Designing a nanobody against Prophage Lp2 protein 8

A methionine sits in a loop near the end of the target chain, with aromatic side chains of the starting nanobody gathered around it. The target is Prophage Lp2 protein 8 from Loigolactobacillus, and the site extends from that loop across neighboring helices. Every structure here is a computer model, and every effect on binding is predicted by scoring the modelled interface rather than measured.

Target sequence: MKEDLETVIGYMGHRYKTFDPFVIAEKLNVQVEWQNFGERPIGETKYYPTMNGNKAPIILLNEKVRDRPERYFAMAHELGHVIEHEGLESYYEFNRRNRSKVEVEADTFAAHLLTNLFVEEHDRAANNYQELVWTYGFPKMSSY

Starting nanobody: EVQLVESGGGLVQAGGSLRLSCVASGISIKNKLMAWYRQPPGNERDWVATIIGSLLFYADSVKGRFTVSRDNAKNTLYLQMNSLEPEDTATYYCWDNDLDIWGQGTLVTVSS

The predicted pose of the binder on its target:
């Protein structure tokens, strides 16, 4: 099921004409909602049943990051769950190790997608990690 | 319990090389977002390098001299430091983003 990540990202950029995770989610008809979660989580992917018996994803994003760079990493992370982990939400119930793997994969997806988005928006690769932190909220040591 | 343990520090002459290790226990580091930071004497921690899956990022001050890698079989993150300069003197720390945990650090001293 897991394909080469760069291949998946390349296909998405070609098909949707962008690496912007908000635009891609819209084109995939993935519902995105902003909610007040307090401190955590920053985002969440849930599934709801449809009338034909399938499940459809909804991405929930924390309002606290709506106007911050972190909205991009959060959105890309949740989109990673939609793309790579469809139907695995019940799998998370049984142990921390398996959940950790899925979260690592979502972070990796987000990082690759957003480094490509940086190229799309700036016509160059990011020079260093700090540019990605400032632009898209990539993880870094918490100052607070 | 998850732990990160750094090793490989020591005293080295300018122009020399060292390889730091960060051994993880209690969790697999495969593909995880991890980083190296360093704290020069009397200063704050500075970012050195980040690894995310196959993506590698380096601070400008170490680019071309330092290399991050990981060995999944040993569950170990490495920092290969070449062409060391006195300004590289610091305690080096391994950091895991997901759990926001640090190792105890390993001291690197580069003499001129």
């Amino acid at each position: 099921m897991k394909e080469d990540l760069e291949t998946v990202i390349g296909y998405m950029g070609h098909r949707y004409k962008t690496f912007d995770p908000f635009v891609i989610a819209e084109k995939l008809n993935v519902q995105v909602e902003w909610q007040n979660f307090g401190e955590r989580p920053i985002g969440e992917t849930k599934y709801y049943p449809t009338m034909n018996g399938n499940k459809a994803p909804i991405i929930l994003l924390n309002e606290k990051v709506r106007d911050r760079p972190e909205r991009y990493f959060a959105m890309a992370h949740e989109l990673g769950h939609v793309i790579e982990h469809e139907g695995l939400e019940s799998y998370y119930e049984f142990n921390r190790r398996n959940r950790s793997k899925v979260e690592v994969e979502a972070d990796t997806f987000a990082a690759h997608l957003l480094t490509n988005l940086f190229v799309e928006e700036h016509d160059r690769a990011a020079n260093n990690y700090q540019e990605l932190v400032w632009t898209y909220g990539f993880p870094k040591m918490s100052s607070y | 319990e998850v732990q990160l343990v750094e090793s490989g520090g020591g005293l080295v002459q300018a122009g020399g090389s060292l390889r730091l290790s960060c051994v993880a226990s209690g969790i697999s580091i495969k593909n995880k977002l991890m980083a190296w930071y360093r704290q020069p004497p009397g200063n704050e921690r500075d970012w050195v390098a980040t690894i995310i899956g196959s993506l590698l990022f380096y601070a400008d001050s170490v680019k071309g001299r330092f290399t991050v890698s990981r060995d999944n079989a040993k569950n170990t993150l490495y920092l290969q430091m070449n062409s060391l300069e006195p300004e590289d003197t610091a305690t080096y720390y391994c950091w895991d983003n997901d759990l926001d945990i640090w190792g105890q650090g390993t001291l690197v001293t580069v003499s001129s």

Residues are numbered sequentially along each chain, not by an antibody scheme. The binder has 112 residues, with three variable loops (CDR1, CDR2 and CDR3) on a supporting framework. Each design makes one or two swaps in the reference, the best design so far, and is compared with it. The starting nanobody is the first reference.

Design 1. Problem: Is it true that K32→S + I52→V would leave predicted binding unaffected? Solution: No, binding is expected to drop. In the reference, K32 of CDR1 rests against target V104, and I52 of CDR2 against target A111 and F138. The variant cannot be placed reliably on the target. Both swaps shorten a side chain and may give up nonpolar contact, but neither is tested alone.

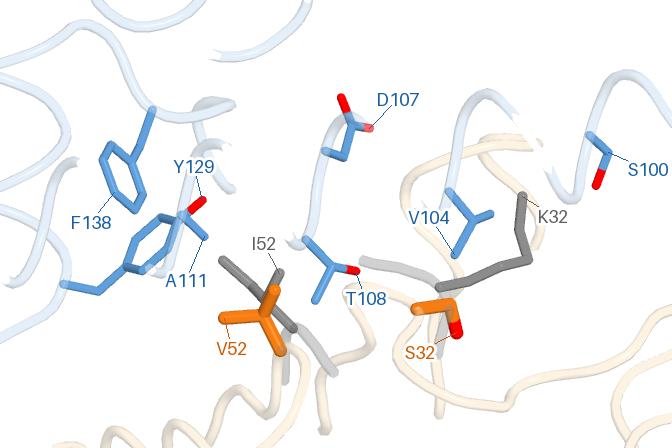
K32→S + I52→V near target V104, A111 and F138, with old side chains gray, new ones orange and target residues blue. Throughout, dashed lines are the polar contacts of just the one model drawn; some don't hold up in repeat predictions, and the text doesn't count them.

Design 2. Problem: Could F57→H weaken the modelled interaction? Solution: Yes, it is predicted to weaken it. Binder F57, in CDR2, lies against target T115, Y129 and L132, and with histidine there the model finds no convincing fit. Histidine keeps a ring but is smaller and more polar, which probably suits this largely hydrophobic patch less well.

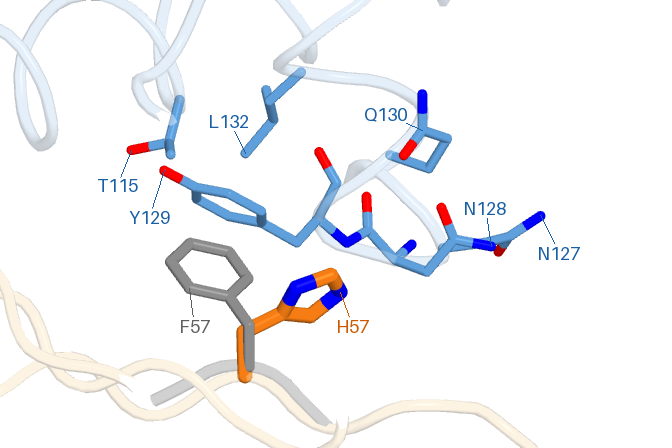
F57→H overlaid on the reference pose, beside target T115, Y129 and L132.

Design 3. Problem: Rate L33→H + L55→F: helps, hurts, or neutral? Solution: Hurts, by prediction. Binder L33 in CDR1 meets target P139, while L55 in CDR2 meets target A111 and H112. The variant's position is uncertain, so its contacts cannot be read. Added polarity at 33 or a rigid, bulkier ring at 55 could be responsible.

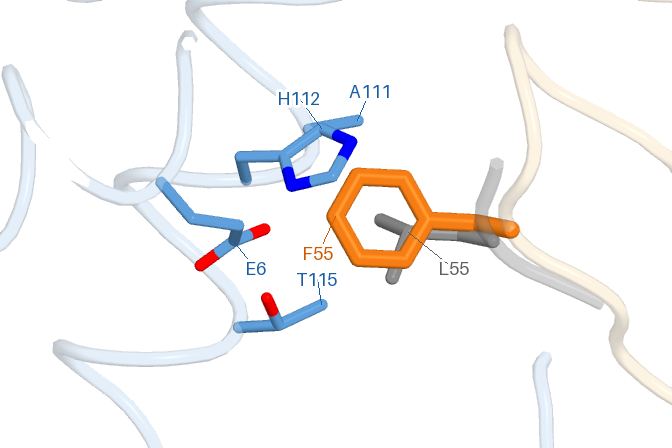
L55→F overlaid on the reference pose, beside target A111, H112 and T115.

Design 4. Problem: Does K32→R give better predicted affinity than the reference has? Solution: No, the computed affinity is poorer. The binder's lysine touches target V104, whereas the arginine variant has no dependable placement. Both side chains are long and positively charged, and the contacts do not explain the loss.

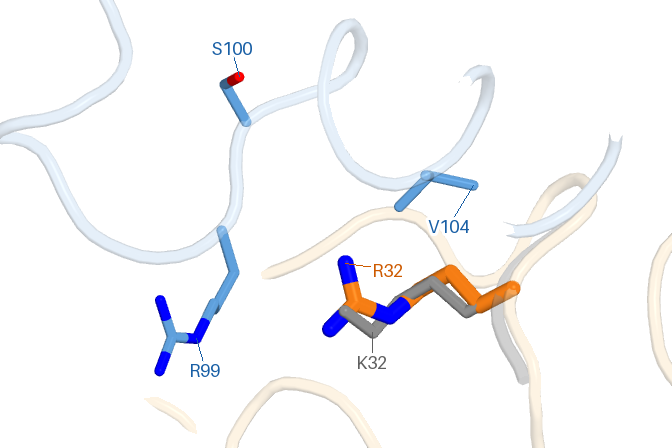
K32→R with target R99, S100 and V104.

Design 5. Problem: Is it true that N31→K + I52→G would leave modelled binding unchanged? Solution: No, it is predicted to fall. Binder N31, in CDR1, only grazes target V104 and T108, while I52 sits against target A111 and F138. No trustworthy complex emerges after the swaps. Glycine removes the hydrophobic side chain at 52, a plausible cost, though the new lysine may contribute.

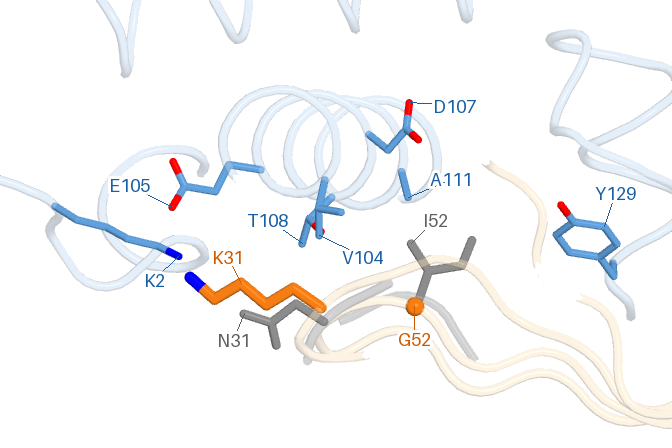
N31→K + I52→G overlaid on the reference pose, near target V104, T108 and A111.

Design 6. Problem: Could T50→W + I52→S weaken the predicted interaction? Solution: Yes, weaker binding is expected. In CDR2, T50 contacts target Y129, and I52 contacts target A111 and F138. The model cannot settle how the variant sits. Tryptophan may crowd the tyrosine, or serine may be too small and polar to replace isoleucine.

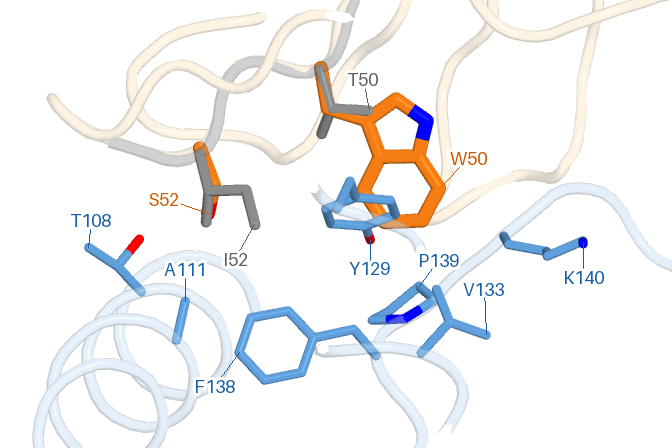
T50→W + I52→S overlaid on the reference pose, near target A111, Y129 and F138.

Design 7. Problem: Rate N31→L: helps, hurts, or neutral? Solution: Helps, by a large predicted margin, and this design becomes the reference. Where asparagine only brushes target V104 and T108, leucine packs against T108 and its backbone forms a hydrogen bond to that residue. The binder also shifts. Its L33 and T50 gain contact with target M141, while framework Y37 and R45 lose theirs, and the hydrogen bond from Y37 moves from the backbone of target M141 to that of S142. Leucine plausibly suits the threonine's methyl group, though the gain may owe as much to the wider rearrangement.

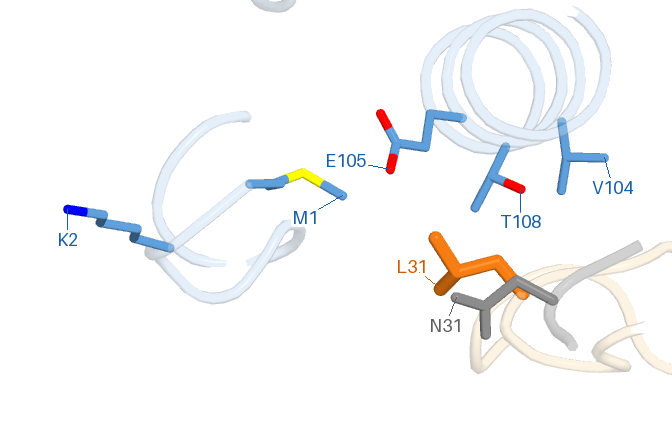
N31→L with target V104, E105 and T108.

Design 8. Problem: With L31 in place, does K32→R give better predicted affinity than the reference has? Solution: No, the computed affinity is about equal, so lysine stays. Arginine leans on target V104 just as lysine does, presumably through the nonpolar stem both share. The contrast with design 4 suggests that a swap's effect depends on the surrounding sequence.

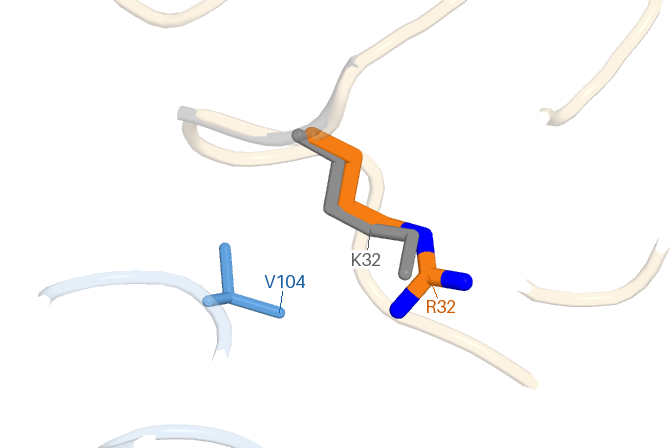
K32→R beside target V104.

Design 9. Problem: Is it true that L31→Y + I52→H would leave predicted binding unaffected? Solution: No, it is expected to drop sharply. Binder L31 and I52 both lie against target T108, with L31 supplying a backbone hydrogen bond and I52 also reaching target A111. The variant has no reliable bound arrangement. Rings may fit poorly against this helix face, but the two effects cannot be separated.

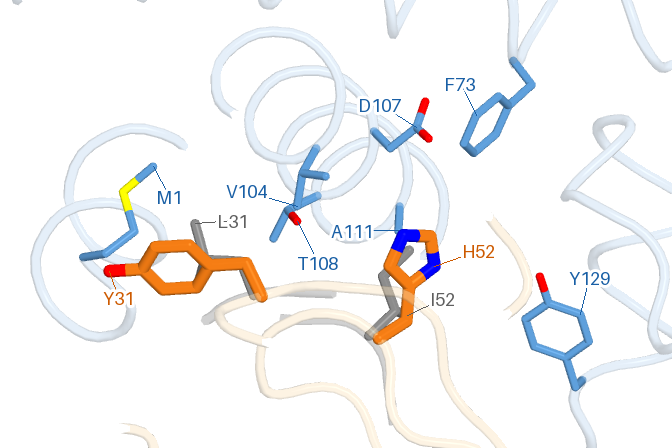
L31→Y + I52→H with target V104, T108 and A111.

Design 10. Problem: Could L33→E weaken the modelled interaction? Solution: Yes, it is predicted to weaken it greatly. Binder L33 now nestles among target Y129, P139 and M141, and the glutamate variant cannot be positioned with confidence. A carboxylate among these side chains would probably lose water without gaining a countercharge. This single swap points to a need for hydrophobic character at 33.

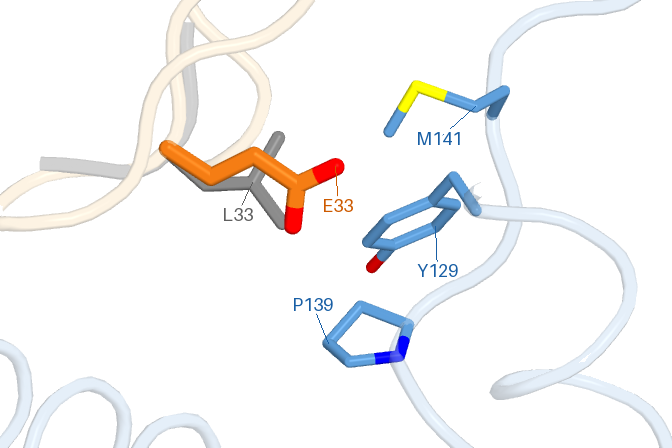
L33→E overlaid on the reference pose, among target Y129, P139 and M141.

Design 11. Problem: Rate L31→I + L55→M: helps, hurts, or neutral? Solution: Hurts badly, in the prediction. In the reference, L31 engages target T108, and L55 covers target A111, H112 and T115. The variant yields no credible complex. Both replacements are hydrophobic, so shape may matter at one or both positions: isoleucine branches closer to the backbone, and methionine is longer and more flexible.

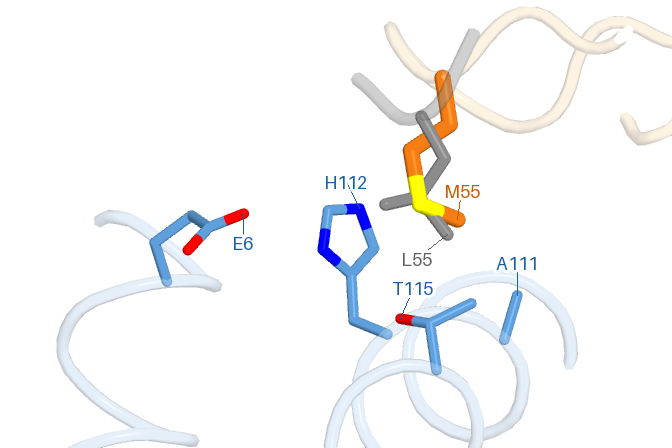
L55→M with target A111, H112 and T115.

Design 12. Problem: Does T50→K + G53→L give better predicted affinity than the reference has? Solution: No, the computed affinity is far poorer. Binder T50 touches target Y129 and M141, while G53 in CDR2 just skims target T108 and H112. Where the variant would sit is unclear. Lysine may bring charge into a nonpolar patch, and leucine may need room that glycine does not.

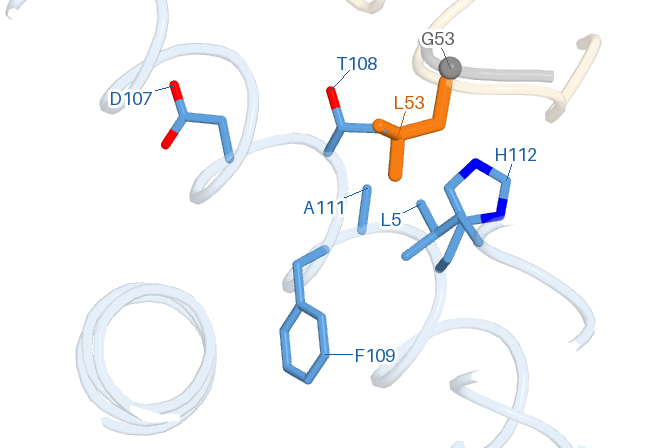
G53→L overlaid on the reference pose, near target T108, A111 and H112.

Design 13. Problem: Is it true that G53→T + F57→W would leave modelled binding unchanged? Solution: No, a large drop is predicted. Binder T53 turns glycine's glancing contact with target T108 into a hydrogen bond, and W57 keeps phenylalanine's contacts with target N128, Y129 and L132. However, the binder shifts. Its Y37 and R45 return to target M141, L33 leaves that methionine, and L31 loses both its packing and its hydrogen bond with target T108. The new bond apparently cannot make up for undoing much of the arrangement from design 7.

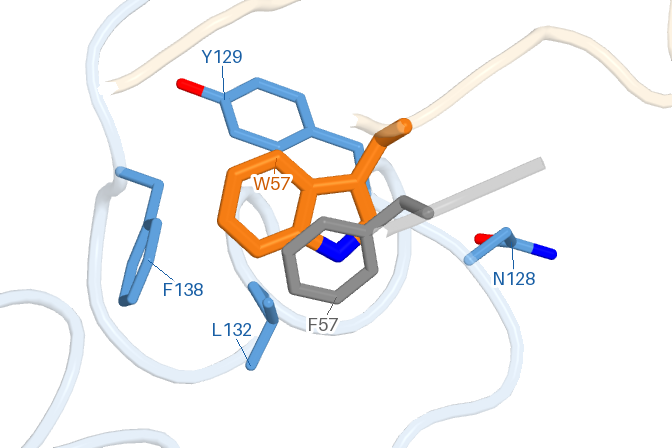
F57→W with target N128, Y129, L132 and F138.

Design 14. Problem: Could L56→T + L99→N weaken the predicted interaction? Solution: Unlikely; the pair is expected to strengthen it, and both swaps join L31 in the new reference. Neither binder position 56 in CDR2 nor 99 in CDR3 makes lasting contact with the target, before or after, so contacts do not explain the gain. Polar side chains may suit these loop positions better, but neither swap can be credited alone.

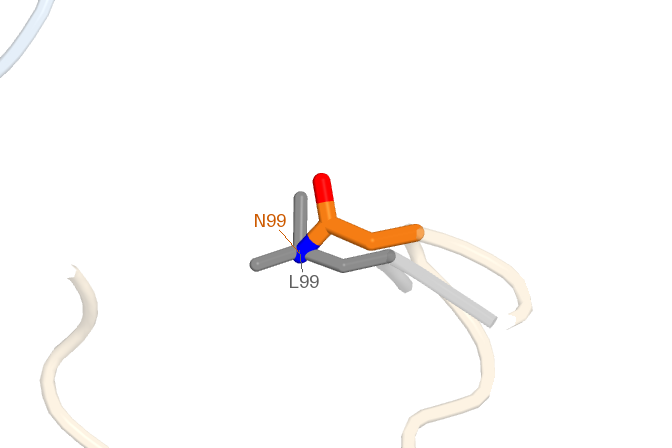
L99→N, with no target residue near enough to be drawn.

Design 15. Problem: Rate K32→R + L33→S: helps, hurts, or neutral? Solution: Hurts, with a large predicted loss. The reference sets K32 against target V104 and L33 against target Y129, P139 and M141, while the variant has no well-defined placement. Losing leucine's hydrophobic bulk is the likelier cause, given designs 8 and 10, although serine is not tested alone.

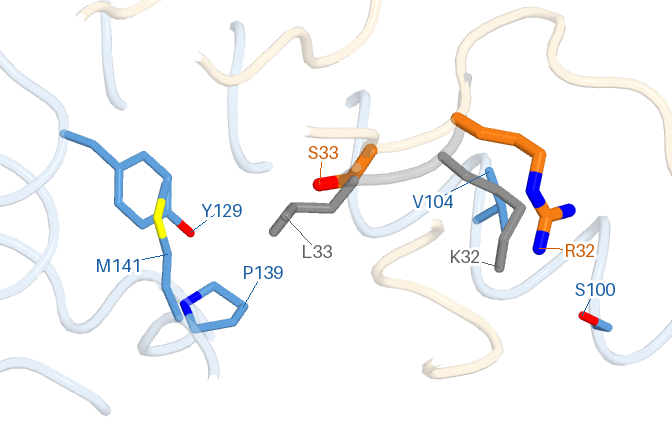
K32→R + L33→S with target V104, Y129, P139 and M141.

Design 16. Problem: Does I52→R + L55→Y give better predicted affinity than the reference has? Solution: No, the modelled affinity is much poorer. Binder I52 and L55 converge on target A111, and L55 extends to target H112 and T115. No dependable fit is found for the variant. Alanine's small side chain allows a close approach, which may leave little space for a charged arginine or a broad tyrosine.

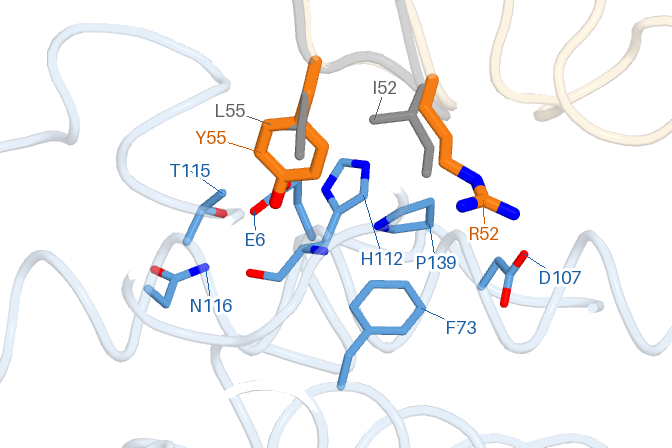
I52→R + L55→Y overlaid on the reference pose, near target D107, H112 and T115.

Design 17. Problem: With T56 and N99 in place, is it true that K32→R would leave predicted binding unaffected? Solution: Yes, computed binding is essentially unaffected, and the reference keeps its lysine. Either side chain rests on target V104. As in design 8, arginine finds no additional partner, which may be why it offers no advantage.

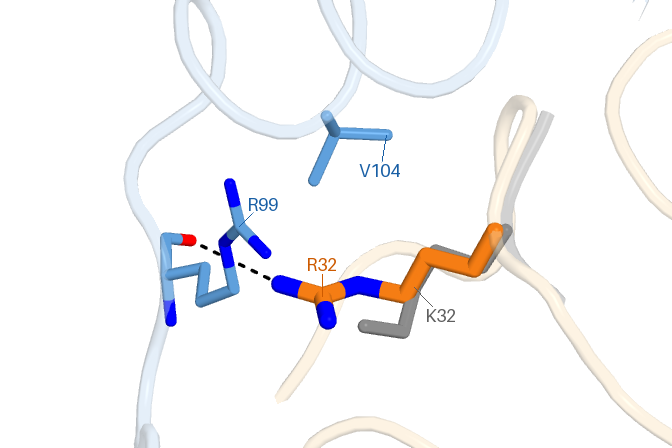
K32→R near target R99 and V104.

Design 18. Problem: Could D98→P weaken the modelled interaction? Solution: Yes, it is predicted to weaken it. Binder D98, in CDR3, lies close to target D107, which is also negatively charged. Proline removes that pairing and makes no persistent contact of its own. Relieving repulsion would ordinarily be favorable, so the contacts do not account for the result. Proline's constrained backbone may distort the loop.

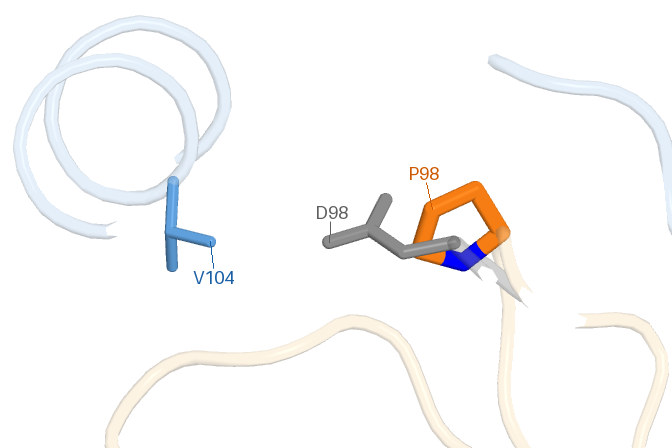
D98→P with target V104.

The best design overall is design 14, which carries N31→L + L56→T + L99→N. It is predicted to bind far better than the starting nanobody, and its modelled interface is of moderate confidence.

Final sequence: EVQLVESGGGLVQAGGSLRLSCVASGISIKLKLMAWYRQPPGNERDWVATIIGSLTFYADSVKGRFTVSRDNAKNTLYLQMNSLEPEDTATYYCWDNDNDIWGQGTLVTVSS

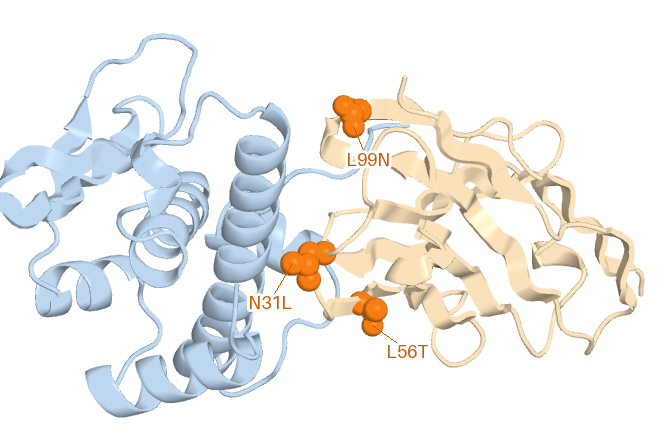
The whole final complex, with the target pale blue, the binder pale orange and side chains that differ from the start as orange spheres.

What does this target want from a binder? The predictions favor closely fitted hydrophobic side chains. Along one helix, they favor leucine at binder position 31 against target T108, the only single swap to bring a gain. Nearby, they favor keeping binder I52 on target A111, and binder L55 on target A111, H112 and T115. Across the rest of the site, they favor leucine at 33 among target Y129, P139 and M141, a compact threonine at 50 beside target Y129 and M141, and phenylalanine at 57 against target N128, Y129 and L132.

Modelled hydrogen bonds supplement this packing. The backbones of binder L31 and S54 bond to target T108 and H112, while binder Y37, K63 and N97 reach the target backbone at S142, N127 and K140, respectively. Away from the contacts, the predictions favor threonine at binder position 56 and asparagine at 99, taken together. Lysine suffices at 32, where arginine is at best neutral.

The predictions argue against glutamate at binder position 33, histidine at 57 and proline at 98, each tested alone. Less directly, the paired swaps discourage enlarging 50 or 53 and reshaping 31, 52 or 55. They also favor judging any new hydrogen bond by its effect on the whole interface, especially on whether binder L31 stays against target T108 and binder L33 against target M141.